# Varying an antibody Fv against a chemotaxis methylesterase

A glutamine on one helix of the target sat where the third loops of both antibody chains met, hydrogen-bonded to the backbone of each. The target was the chemotaxis response regulator protein-glutamate methylesterase of Flavobacterium, or possibly one domain of it.

Target sequence: MEAASQKTFYKKVLVVDDNPTDRFIAKKMIEKCSFAQETILCESAQQALEYLIALEDEPDALPDFIFLDISMPGMDGYEFLEQYATFPEVIKAKCIILMLTTSLHPDDIERAQSNPLVIRFINKPISRDKLEMISNDFPAEN

Starting Fv: VH: QVQLVQSGAEVKKPGASVKVSCKAFGYTDDNYYIHWVRQAPGQGLEWVGWISMDSGKTNYAQKFQGRVTMTRDTSISTAYMELSRLRSDDTAVYYCARTLWERSYFDIWGQGTMVTVSS VL: DIQMTQSPSSVSASVGDRVTIACRASESVSSNLNWYQQRPGKAPQLLIYAARFRHSGVPSRFSGSGSGTDFTLTINSLQPEDFATYYCQQLTLPQVTFGGGTKLEIK

Predicted starting complex, target first:
């Protein structure tokens, strides 16, 4: 019989969220859906920025997606984007940033959409249907 | 199936106003923006402004500030663009297009409404 | 604010040709760049989003590339139905800016 169309596996995703429960739930859902071969967890915006810049010379090791929580203590998701904007183009061209939000307030939506680094935003929690939508819209490169 | 259907063509005299409607079919909520884009004959696309269907918040291109008003009626899923003090260089096809709140592109466009301003 | 410059303004090509259309932003838009196709007498339709991803139903002969300020749309093996005008667009609210368009004419 014909083989079913295979779901695309991404090599790596990065989850940036200060809340340990939310990080765990995100990792569990990503693994359950076989969305990525590897899921990297960062507890803070600073940790995530350090992780990414360390891979500047290894573009194949950069994550395909960055799931970025908006509300974090210290440096929040928007402040992350301000720093990330100064990063080498090779990083910014590879990684697709998906902002995580708990609400759909118009001001939050407008603020996220005013940043050209943000490709999409997603209501928490990450779910199977949201991951399927992402894989359909952003197929892995051959 | 989602689509945007616009009101019919309009012929107006200079100094008049025109109000174009854009009705959405197949939507389940108000979590999107309606943008208005115009195209003069033989010319490119020019952005006019947007309205949030959820909140009614608007943003207009500087060129149209003071002459354009965008409104919506969520009970019938319809957005409106009114352009006042019309002049001959406002002759164009006026399109509505949508952006879902989580997207950064126009995925659905209306069929366009021709507005002709002549004496 | 952000200005989008397309080149060439028009191009003539034959069926089967490879055509490349350029778009340059006055400042970085990262990968947040879209391409639209407008056939004569029709509304524009989304072709490519986020610089490189084809919208549903778009043939694989269309591809997009670029990041930052310089972007290209490539049509491999041009078909008669590709006769249209192509626009790049950045959408960073509250601003939306279109390029001036590139008219593709089939010889």
């Amino acid at each position: 019989m014909e083989a079913a169309s295979q779901k695309t596996f991404y090599k790596k995703v990065l989850v940036v969220d200060d809340n340990p429960t939310d990080r765990f739930i995100a990792k569990k859902m990503i693994e359950k859906c076989s969305f990525a071969q590897e899921t990297i967890l960062c507890e803070s915006a600073q940790q995530a920025l350090e992780y990414l810049i360390a891979l500047e010379d290894e573009p194949d090791a950069l994550p395909d997606f960055i799931f970025l929580d908006i509300s974090m203590p210290g440096m929040d998701g928007y402040e992350f984007l301000e720093q990330y904007a100064t990063f080498p183009e090779v990083i910014k061209a590879k990684c697709i940033i998906l902002m995580l939000t708990t609400s759909l307030h118009p001001d939050d939506i407008e603020r996220a959409q005013s940043n050209p680094l943000v490709i999409r935003f997603i209501n928490k929690p990450i779910s199977r249907d949201k991951l399927e939508m992402i894989s359909n819209d952003f197929p892995a490169e051959n | 199936q989602v689509q945007l259907v616009q009101s019919g063509a309009e012929v107006k005299k200079p100094g008049a106003s025109v109000k174009v409607s854009c009705k959405a079919f197949g939507y389940t909520d108000d979590n999107y923006y309606i943008h208005w884009v115009r195209q003069a004959p033989g010319q490119g696309l020019e952005w006019v402004g947007w309205i949030s269907m959820d909140s009614g918040k608007t943003n207009y291109a500087q060129k149209f500030q003071g002459r354009v008003t965008m409104t919506r009626d969520t009970s019938i899923s319809t957005a409106y663009m009114e352009l006042s003090r019309l002049r001959s260089d406002d002759t164009a096809v006026y399109y509505c297009a949508r952006t879902l709140w989580e997207r950064s592109y126009f995925d659905i466009w209306g069929q366009g409404t021709m507005v002709t301003v002549s004496s | 604010d952000i200005q989008m410059t397309q080149s060439p303004s028009s191009v003539s090509a034959s069926v089967g040709d490879r055509v490349t259309i350029a778009c340059r932003a006055s400042e970085s838009v990262s990968s947040n760049l879209n391409w639209y196709q407008q056939r004569p007498g029709k509304a524009p339709q989304l072709l490519i989003y986020a610089a490189r991803f084809r919208h549903s139903g778009v043939p694989s002969r269309f591809s997009g590339s670029g990041s930052g300020t310089d972007f290209t749309l490539t049509i491999n093996s041009l078909q008669p139905e590709d006769f249209a005008t192509y626009y790049c667009q950045q959408l960073t609210l509250p601003q939306v800016t279109f390029g001036g368009g590139t008219k593709l004419e089939i010889k």

Every structure and outcome here was computed from a predicted interface; none was measured. Numbering runs sequentially along each chain, not by an antibody scheme. Binder residues are marked VH or VL, and unmarked residues belong to the target.

The glutamine was Q113. Around it lay helical residues such as I109 and E110, a loop from N115 to I119, and a strand carrying R120 and F121. VL also reached A93, I96, D137 and F138. Each candidate was built on the best design so far, the incumbent, and compared with it.

## 1. VL L93G

In CDR-L3, VL L93 rested against Q113, and their backbones shared a hydrogen bond. The change to glycine was predicted to be very damaging, and the starting design remained the incumbent.

The candidate could not be placed on the target reliably. Glycine removes the side chain and loosens the backbone, so it may have cost both the packing and the loop shape behind the hydrogen bond.

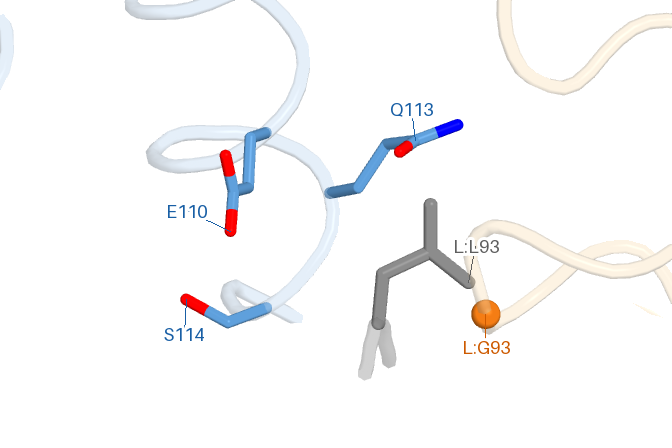
VL L93G near E110, Q113 and S114, with the old side chain in gray, the new one in orange and target residues in blue. These views use one predicted model apiece and draw its polar contacts as dashes; some don't hold up in repeat predictions, and the text doesn't count them.

## 2. VH W101Y/VH E102W/VL S30A

VH W101 in CDR-H3 lay against T101, L104, I109, F121 and N123, with its backbone bonded to Q113. VH E102 touched R120 and F121 and made a backbone hydrogen bond to R120, while VL S30 in CDR-L1 touched L117. The calculation disfavored this candidate, and it was dropped.

With no dependable model of the complex, the loss could not be traced to any one change.

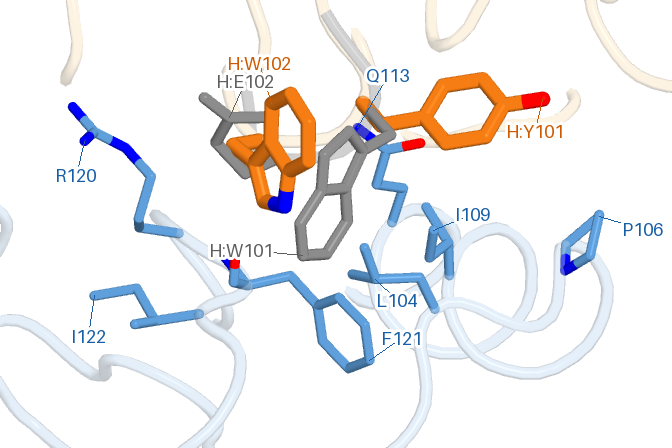
VH W101Y and VH E102W among L104, I109, Q113, R120 and F121.

## 3. VH S104K

VH S104 in CDR-H3 only grazed V118 and I119. Lysine was predicted to be advantageous here and joined the incumbent.

It lay along Q113 and hydrogen-bonded to the backbone of A112, N115 and V118, although VH E102 lost its backbone bond to R120. Carbonyl oxygens often lack partners where a helix gives way to a loop, and lysine probably helped by being long enough to bring a charged donor to them.

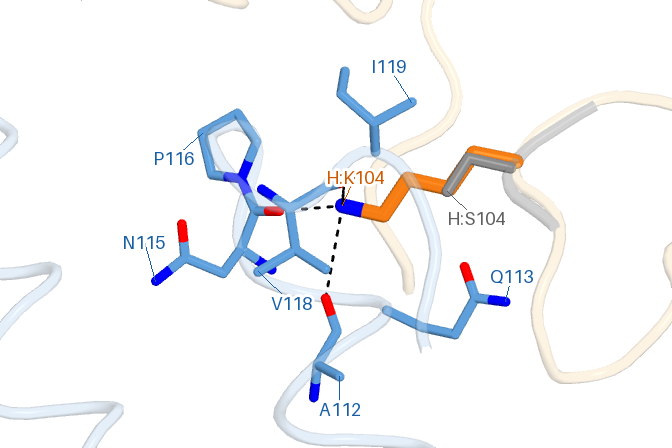
VH S104K beside A112, Q113, N115, V118 and I119.

## 4. VH E102Q/VL F53T/VL L93I

VH E102 still touched R120 and F121, VL F53 in CDR-L2 nestled against I96, F138 and P139, and VL L93 held Q113. Together the changes were strongly disfavored by the calculation, and none was kept.

No trustworthy binding mode emerged. Threonine may have covered too little of the nonpolar patch, or the branched isoleucine may have disturbed CDR-L3, but the changes were not tested separately.

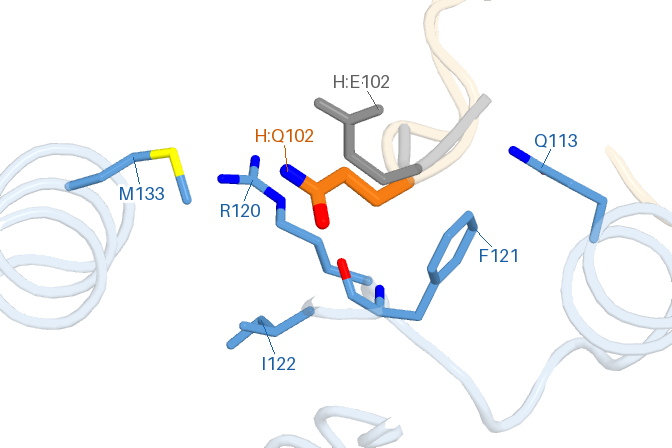
VH E102Q near Q113, R120, F121 and M133, with the variant laid onto the earlier design's pose.

## 5. VL S31L

From CDR-L1, VL S31 made only glancing contact with K92, P116 and I119. The calculation strongly favored leucine, making this candidate the incumbent.

The new side chain settled against A93. Alanine offers a small nonpolar surface, which leucine plausibly covered better than a short, polar serine could. That modest contact may not explain the whole of so large a gain.

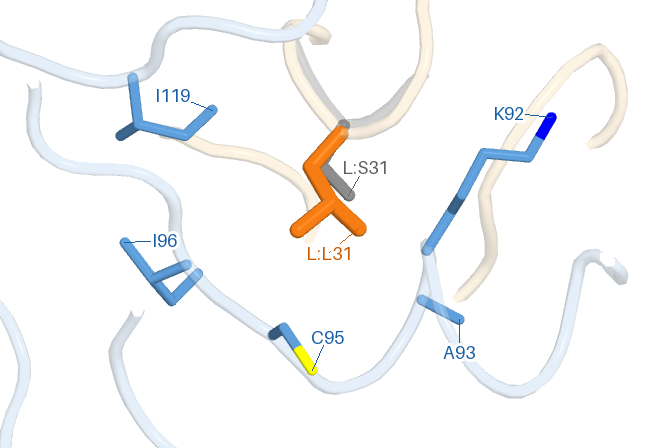
VL S31L with K92, A93, C95, I96 and I119.

## 6. VH T99Q/VL L31K/VL T92V

VH T99 in CDR-H3 had no lasting contact with the target, VL L31 touched A93, and VL T92 in CDR-L3 lay against S114 and P116. The combination was predicted to be harmful, so the incumbent stood.

VH Q99 hydrogen-bonded to Q113, and VL V92 kept the threonine's contacts. VL K31 still touched A93 and bonded to the backbone of K92, A93 and C95, while VL R52 lost its bond to the A93 backbone. The lysine may have displaced a neighbor and paid to shed its water, though its effect was not isolated. Extra hydrogen bonds did not guarantee a better design.

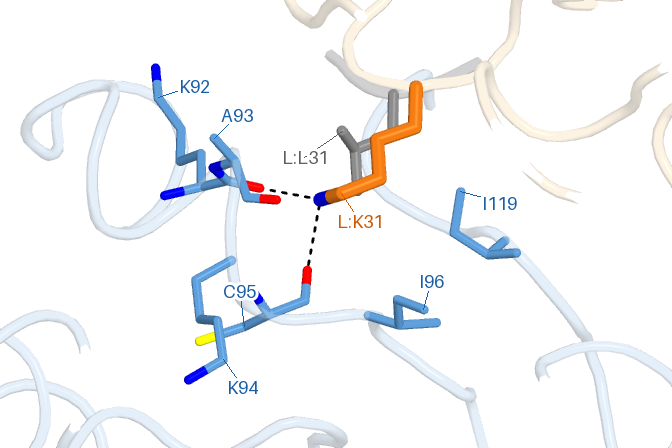
VL L31K beside K92, A93, K94 and C95.

## 7. VH R103T

VH R103 in CDR-H3 formed a salt bridge with D137 and a backbone hydrogen bond to Q113, but also pressed against the like-charged R120. Threonine was predicted to be tolerated, without advantage, and arginine stayed.

The backbone bond survived, the salt bridge disappeared, and VH Y105 gained a hydrogen bond to R120. Losing an attraction and a repulsion together may have roughly balanced out.

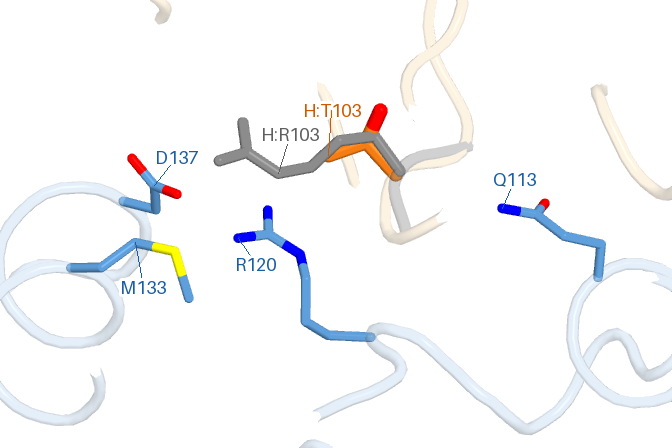
VH R103T with Q113, R120, M133 and D137.

## 8. VH K104V

VH K104 lay along Q113 and bonded to the backbone of A112, N115 and V118. Valine was disfavored by the calculation and was not adopted.

Like the original serine, it only brushed V118 and I119. Elsewhere, VH W101 gained contact with P106 and VL A50 with I119, while VL L93 lost a backbone bond to S114. The likely problem was that valine's side chain has neither lysine's reach nor a donor group.

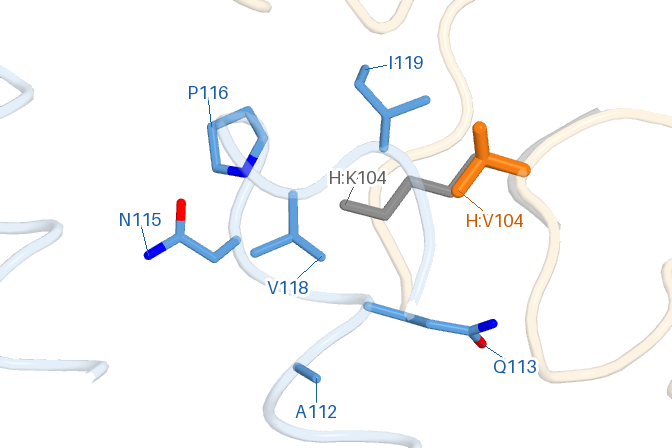
VH K104V near A112, Q113, N115, V118 and I119.

## 9. VH W101M

In the incumbent, VH W101 leaned on I109 and bonded to Q113 through its backbone. Methionine was predicted to be harmless but no improvement, so tryptophan was retained.

Both interactions persisted. A flexible nonpolar side chain apparently covered I109 about as well as the large ring did, and the backbone bond did not require tryptophan.

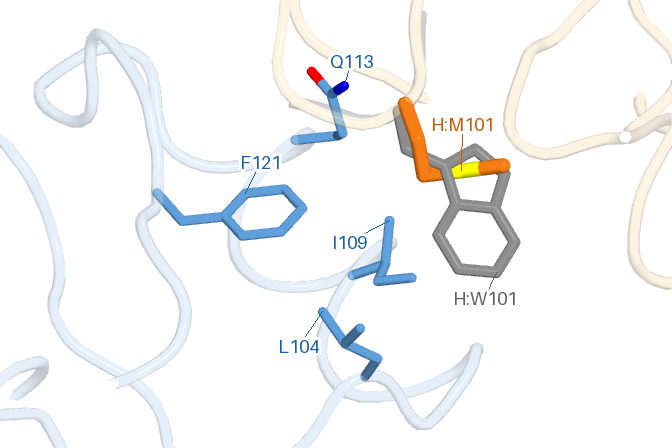
VH W101M among L104, I109, Q113 and F121.

## 10. VH K57H/VH T99Q/VL S30Y

VH K57 in CDR-H2 lay against E110 in a salt bridge, VH T99 had no steady partner, and VL S30 touched P116 and L117. This set was predicted to be helpful, and all three changes were carried forward.

VH H57 hydrogen-bonded to E110, VH Q99 just reached Q113, and VL Y30 added K92 to the serine's contacts. VH Y33 and VH W50 came against E110, and VH S55 against P106. Meanwhile, VH K104 lost its bond to A112, and VL L93 its bond to S114. Broader packing may have outweighed those losses, but no single change could be credited.

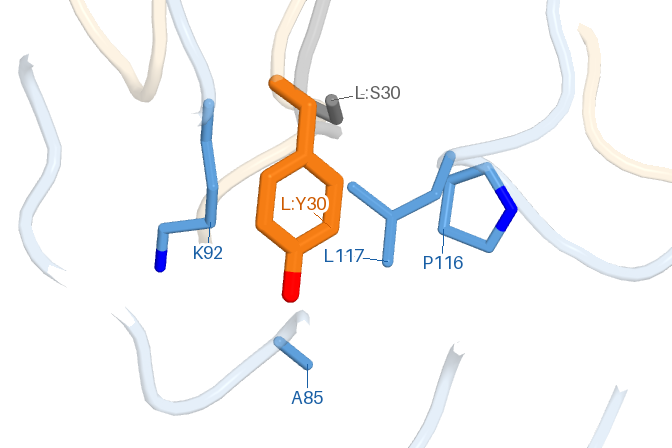
VL S30Y with A85, K92, P116 and L117.

## 11. VH K104V

The same change was tried in the new incumbent, where VH K104 touched Q113 and bonded to the backbone of N115 and V118. Again it was predicted to be damaging, and lysine stayed.

This time valine packed against I119, and VH Y33 gained packing and a hydrogen bond with Q113, while VL F53 lost P139. Nonpolar contact seemed a poor substitute for bonds to the target backbone.

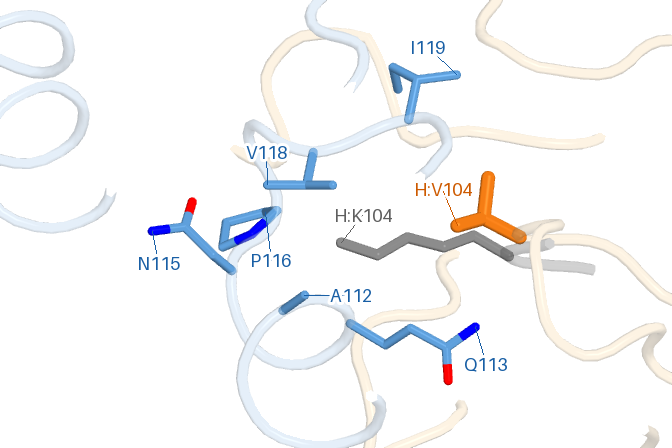
VH K104V beside Q113, N115, V118 and I119.

## 12. VL F53H

The ring of VL F53 sat against I96, F138 and P139. Histidine was predicted to be very harmful, leaving the incumbent unchanged.

It kept I96 and F138 but no longer reached P139. All three are nonpolar, so a smaller, more polar ring probably covered them less well and cost more to bury. This also fit the result with threonine in candidate 4.

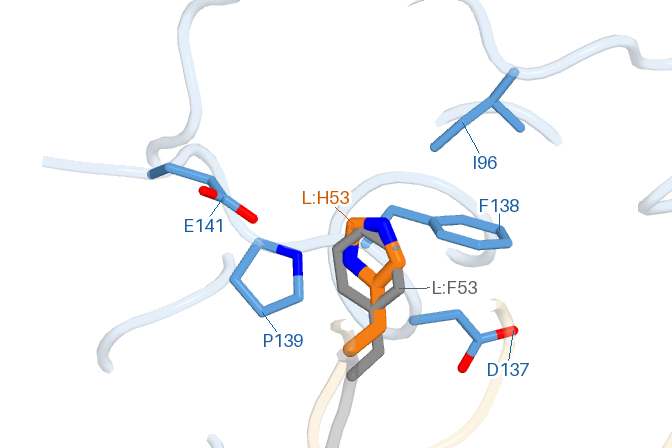
VL F53H near I96, F138, P139 and E141.

## 13. VL P94S

VL P94 in CDR-L3 made no consistent contact with the target. Serine was favored by the calculation and entered the incumbent.

It hydrogen-bonded to S114, and both VH H57 and VL L93 gained packing against E110. Serine supplies a hydroxyl and a backbone NH that proline lacks, and its flexibility may have let the loop settle closer to the helix.

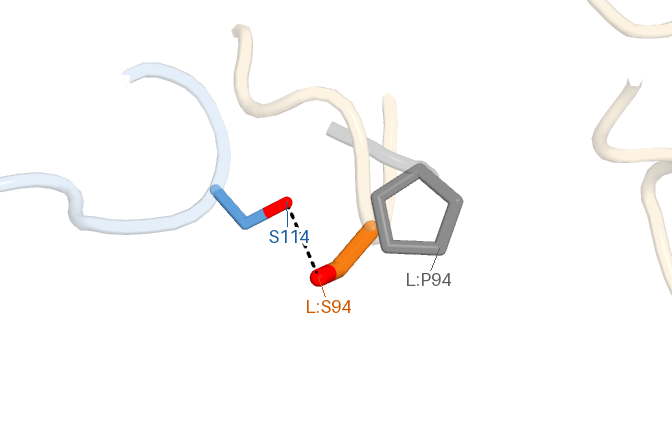
VL P94S beside target S114.

## 14. VH Y105N

VH Y105 in CDR-H3 merely skimmed R120. The calculation neither favored nor disfavored asparagine, and tyrosine remained.

Asparagine found no steady partner. With so little contact to lose, the position appeared to contribute little in this design.

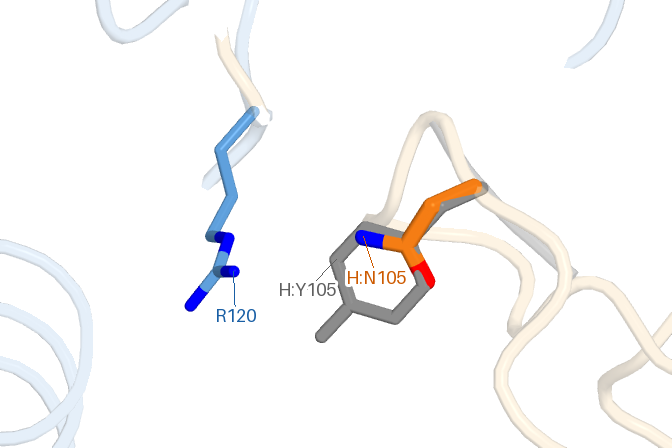
VH Y105N near target R120.

## 15. VL L93K

By now VL L93 touched both E110 and Q113, and its backbone was still paired with that of Q113. Lysine was predicted to be severely damaging and was rejected.

Its packing and backbone bond shifted to S114, while VL T92 and VL S94 lost their own contacts with that residue. New hydrogen bonds from VH Q99 to Q113 and VH Y105 to R120 did not compensate, and the lysine formed no salt bridge with E110. Leucine probably kept CDR-L3 aligned with the helix.

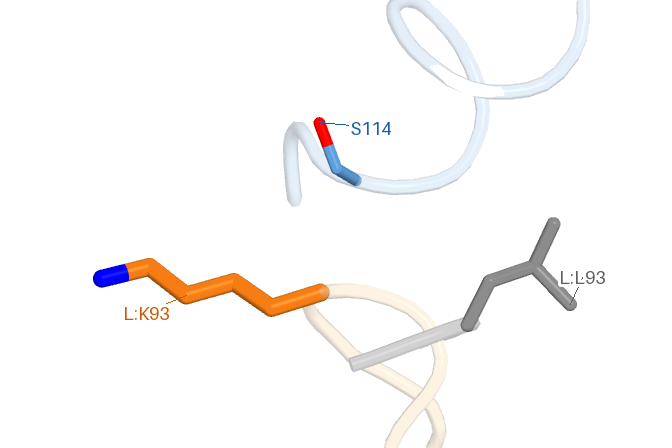
VL L93K near S114, with the old binder laid onto the new pose.

## 16. VL Y49I

The framework residue VL Y49 lay against D137 and F138 and hydrogen-bonded to the D137 backbone. Isoleucine was predicted to be tolerated but brought no gain, so it was not kept.

It preserved the packing without the bond. VL R52 lost a salt bridge with E141, whereas VH Y105 gained packing and a hydrogen bond with D137, and VH K104 touched I119. These shifts may have offset one another.

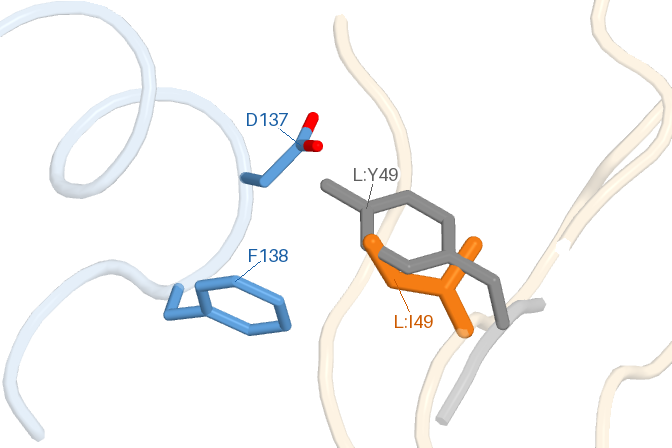
VL Y49I with D137 and F138.

## 17. VH Y105W/VL A50D/VL L93N

VH Y105 grazed R120, VL A50 in CDR-L2 lightly touched I119 and F138, and VL L93 held E110 and Q113. The calculation strongly disfavored the combination, and the incumbent stood.

VH W105 packed against R120, VL D50 against F138, and VL N93 against Q113 and S114. Both VL N93 and VH R103 lacked the earlier backbone bonds to Q113, and VL T92 lost S114 and P116. VH K104 and VL N32 gained bonds to the backbone of Q113 and P116, respectively. Losing leucine was a plausible cause, given the other variants there, but placing a charge beside F138 could also have hurt.

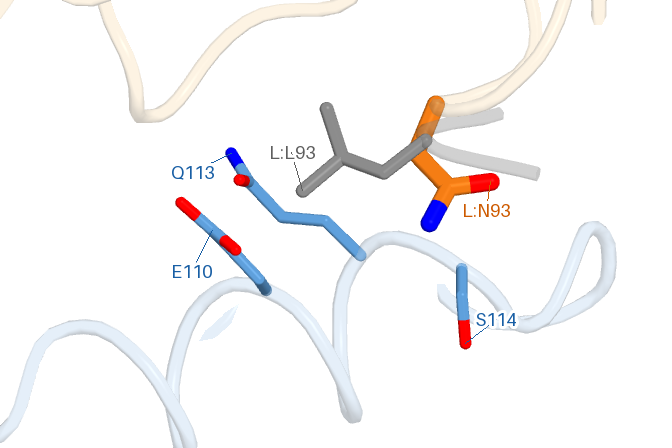
VL L93N near E110, Q113 and S114.

## The best design and what the target wants

The best design was candidate 13, which carried VH K57H/T99Q/S104K and VL S30Y/S31L/P94S. The calculation strongly favored it over the start, and its interface was predicted with confidence.

Final Fv: VH: QVQLVQSGAEVKKPGASVKVSCKAFGYTDDNYYIHWVRQAPGQGLEWVGWISMDSGHTNYAQKFQGRVTMTRDTSISTAYMELSRLRSDDTAVYYCARQLWERKYFDIWGQGTMVTVSS VL: DIQMTQSPSSVSASVGDRVTIACRASESVYLNLNWYQQRPGKAPQLLIYAARFRHSGVPSRFSGSGSGTDFTLTINSLQPEDFATYYCQQLTLSQVTFGGGTKLEIK

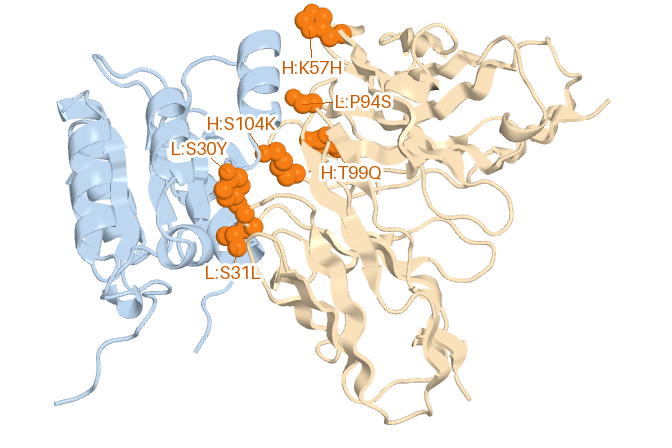
The whole final complex, with the target in pale blue, the binder in pale orange and side chains that differ from the start as orange spheres.

The predictions favored a binder that engaged the target backbone around Q113. At VH 104 this meant a long donor, lysine, reaching N115 and V118. In CDR-L3 it meant leucine at VL 93, against E110 and Q113, followed by a small polar serine at VL 94 for S114.

On the target's nonpolar patches, the predictions favored nonpolar side chains: leucine at VL 31 over A93, and phenylalanine at VL 53 over I96, F138 and P139. VH H57, VH Q99 and VL Y30 were supported only as a group. There was some latitude at VH 101, VH 103, VH 105 and VL 49, each of which tolerated the one replacement tested alone.

The changes to avoid, according to the calculation, were a short side chain at VH 104, a smaller polar one at VL 53, and loss of the leucine at VL 93, since every candidate lacking it fared far worse. New hydrogen bonds alone were a poor guide to predicted binding, particularly when neighboring residues lost their contacts in exchange.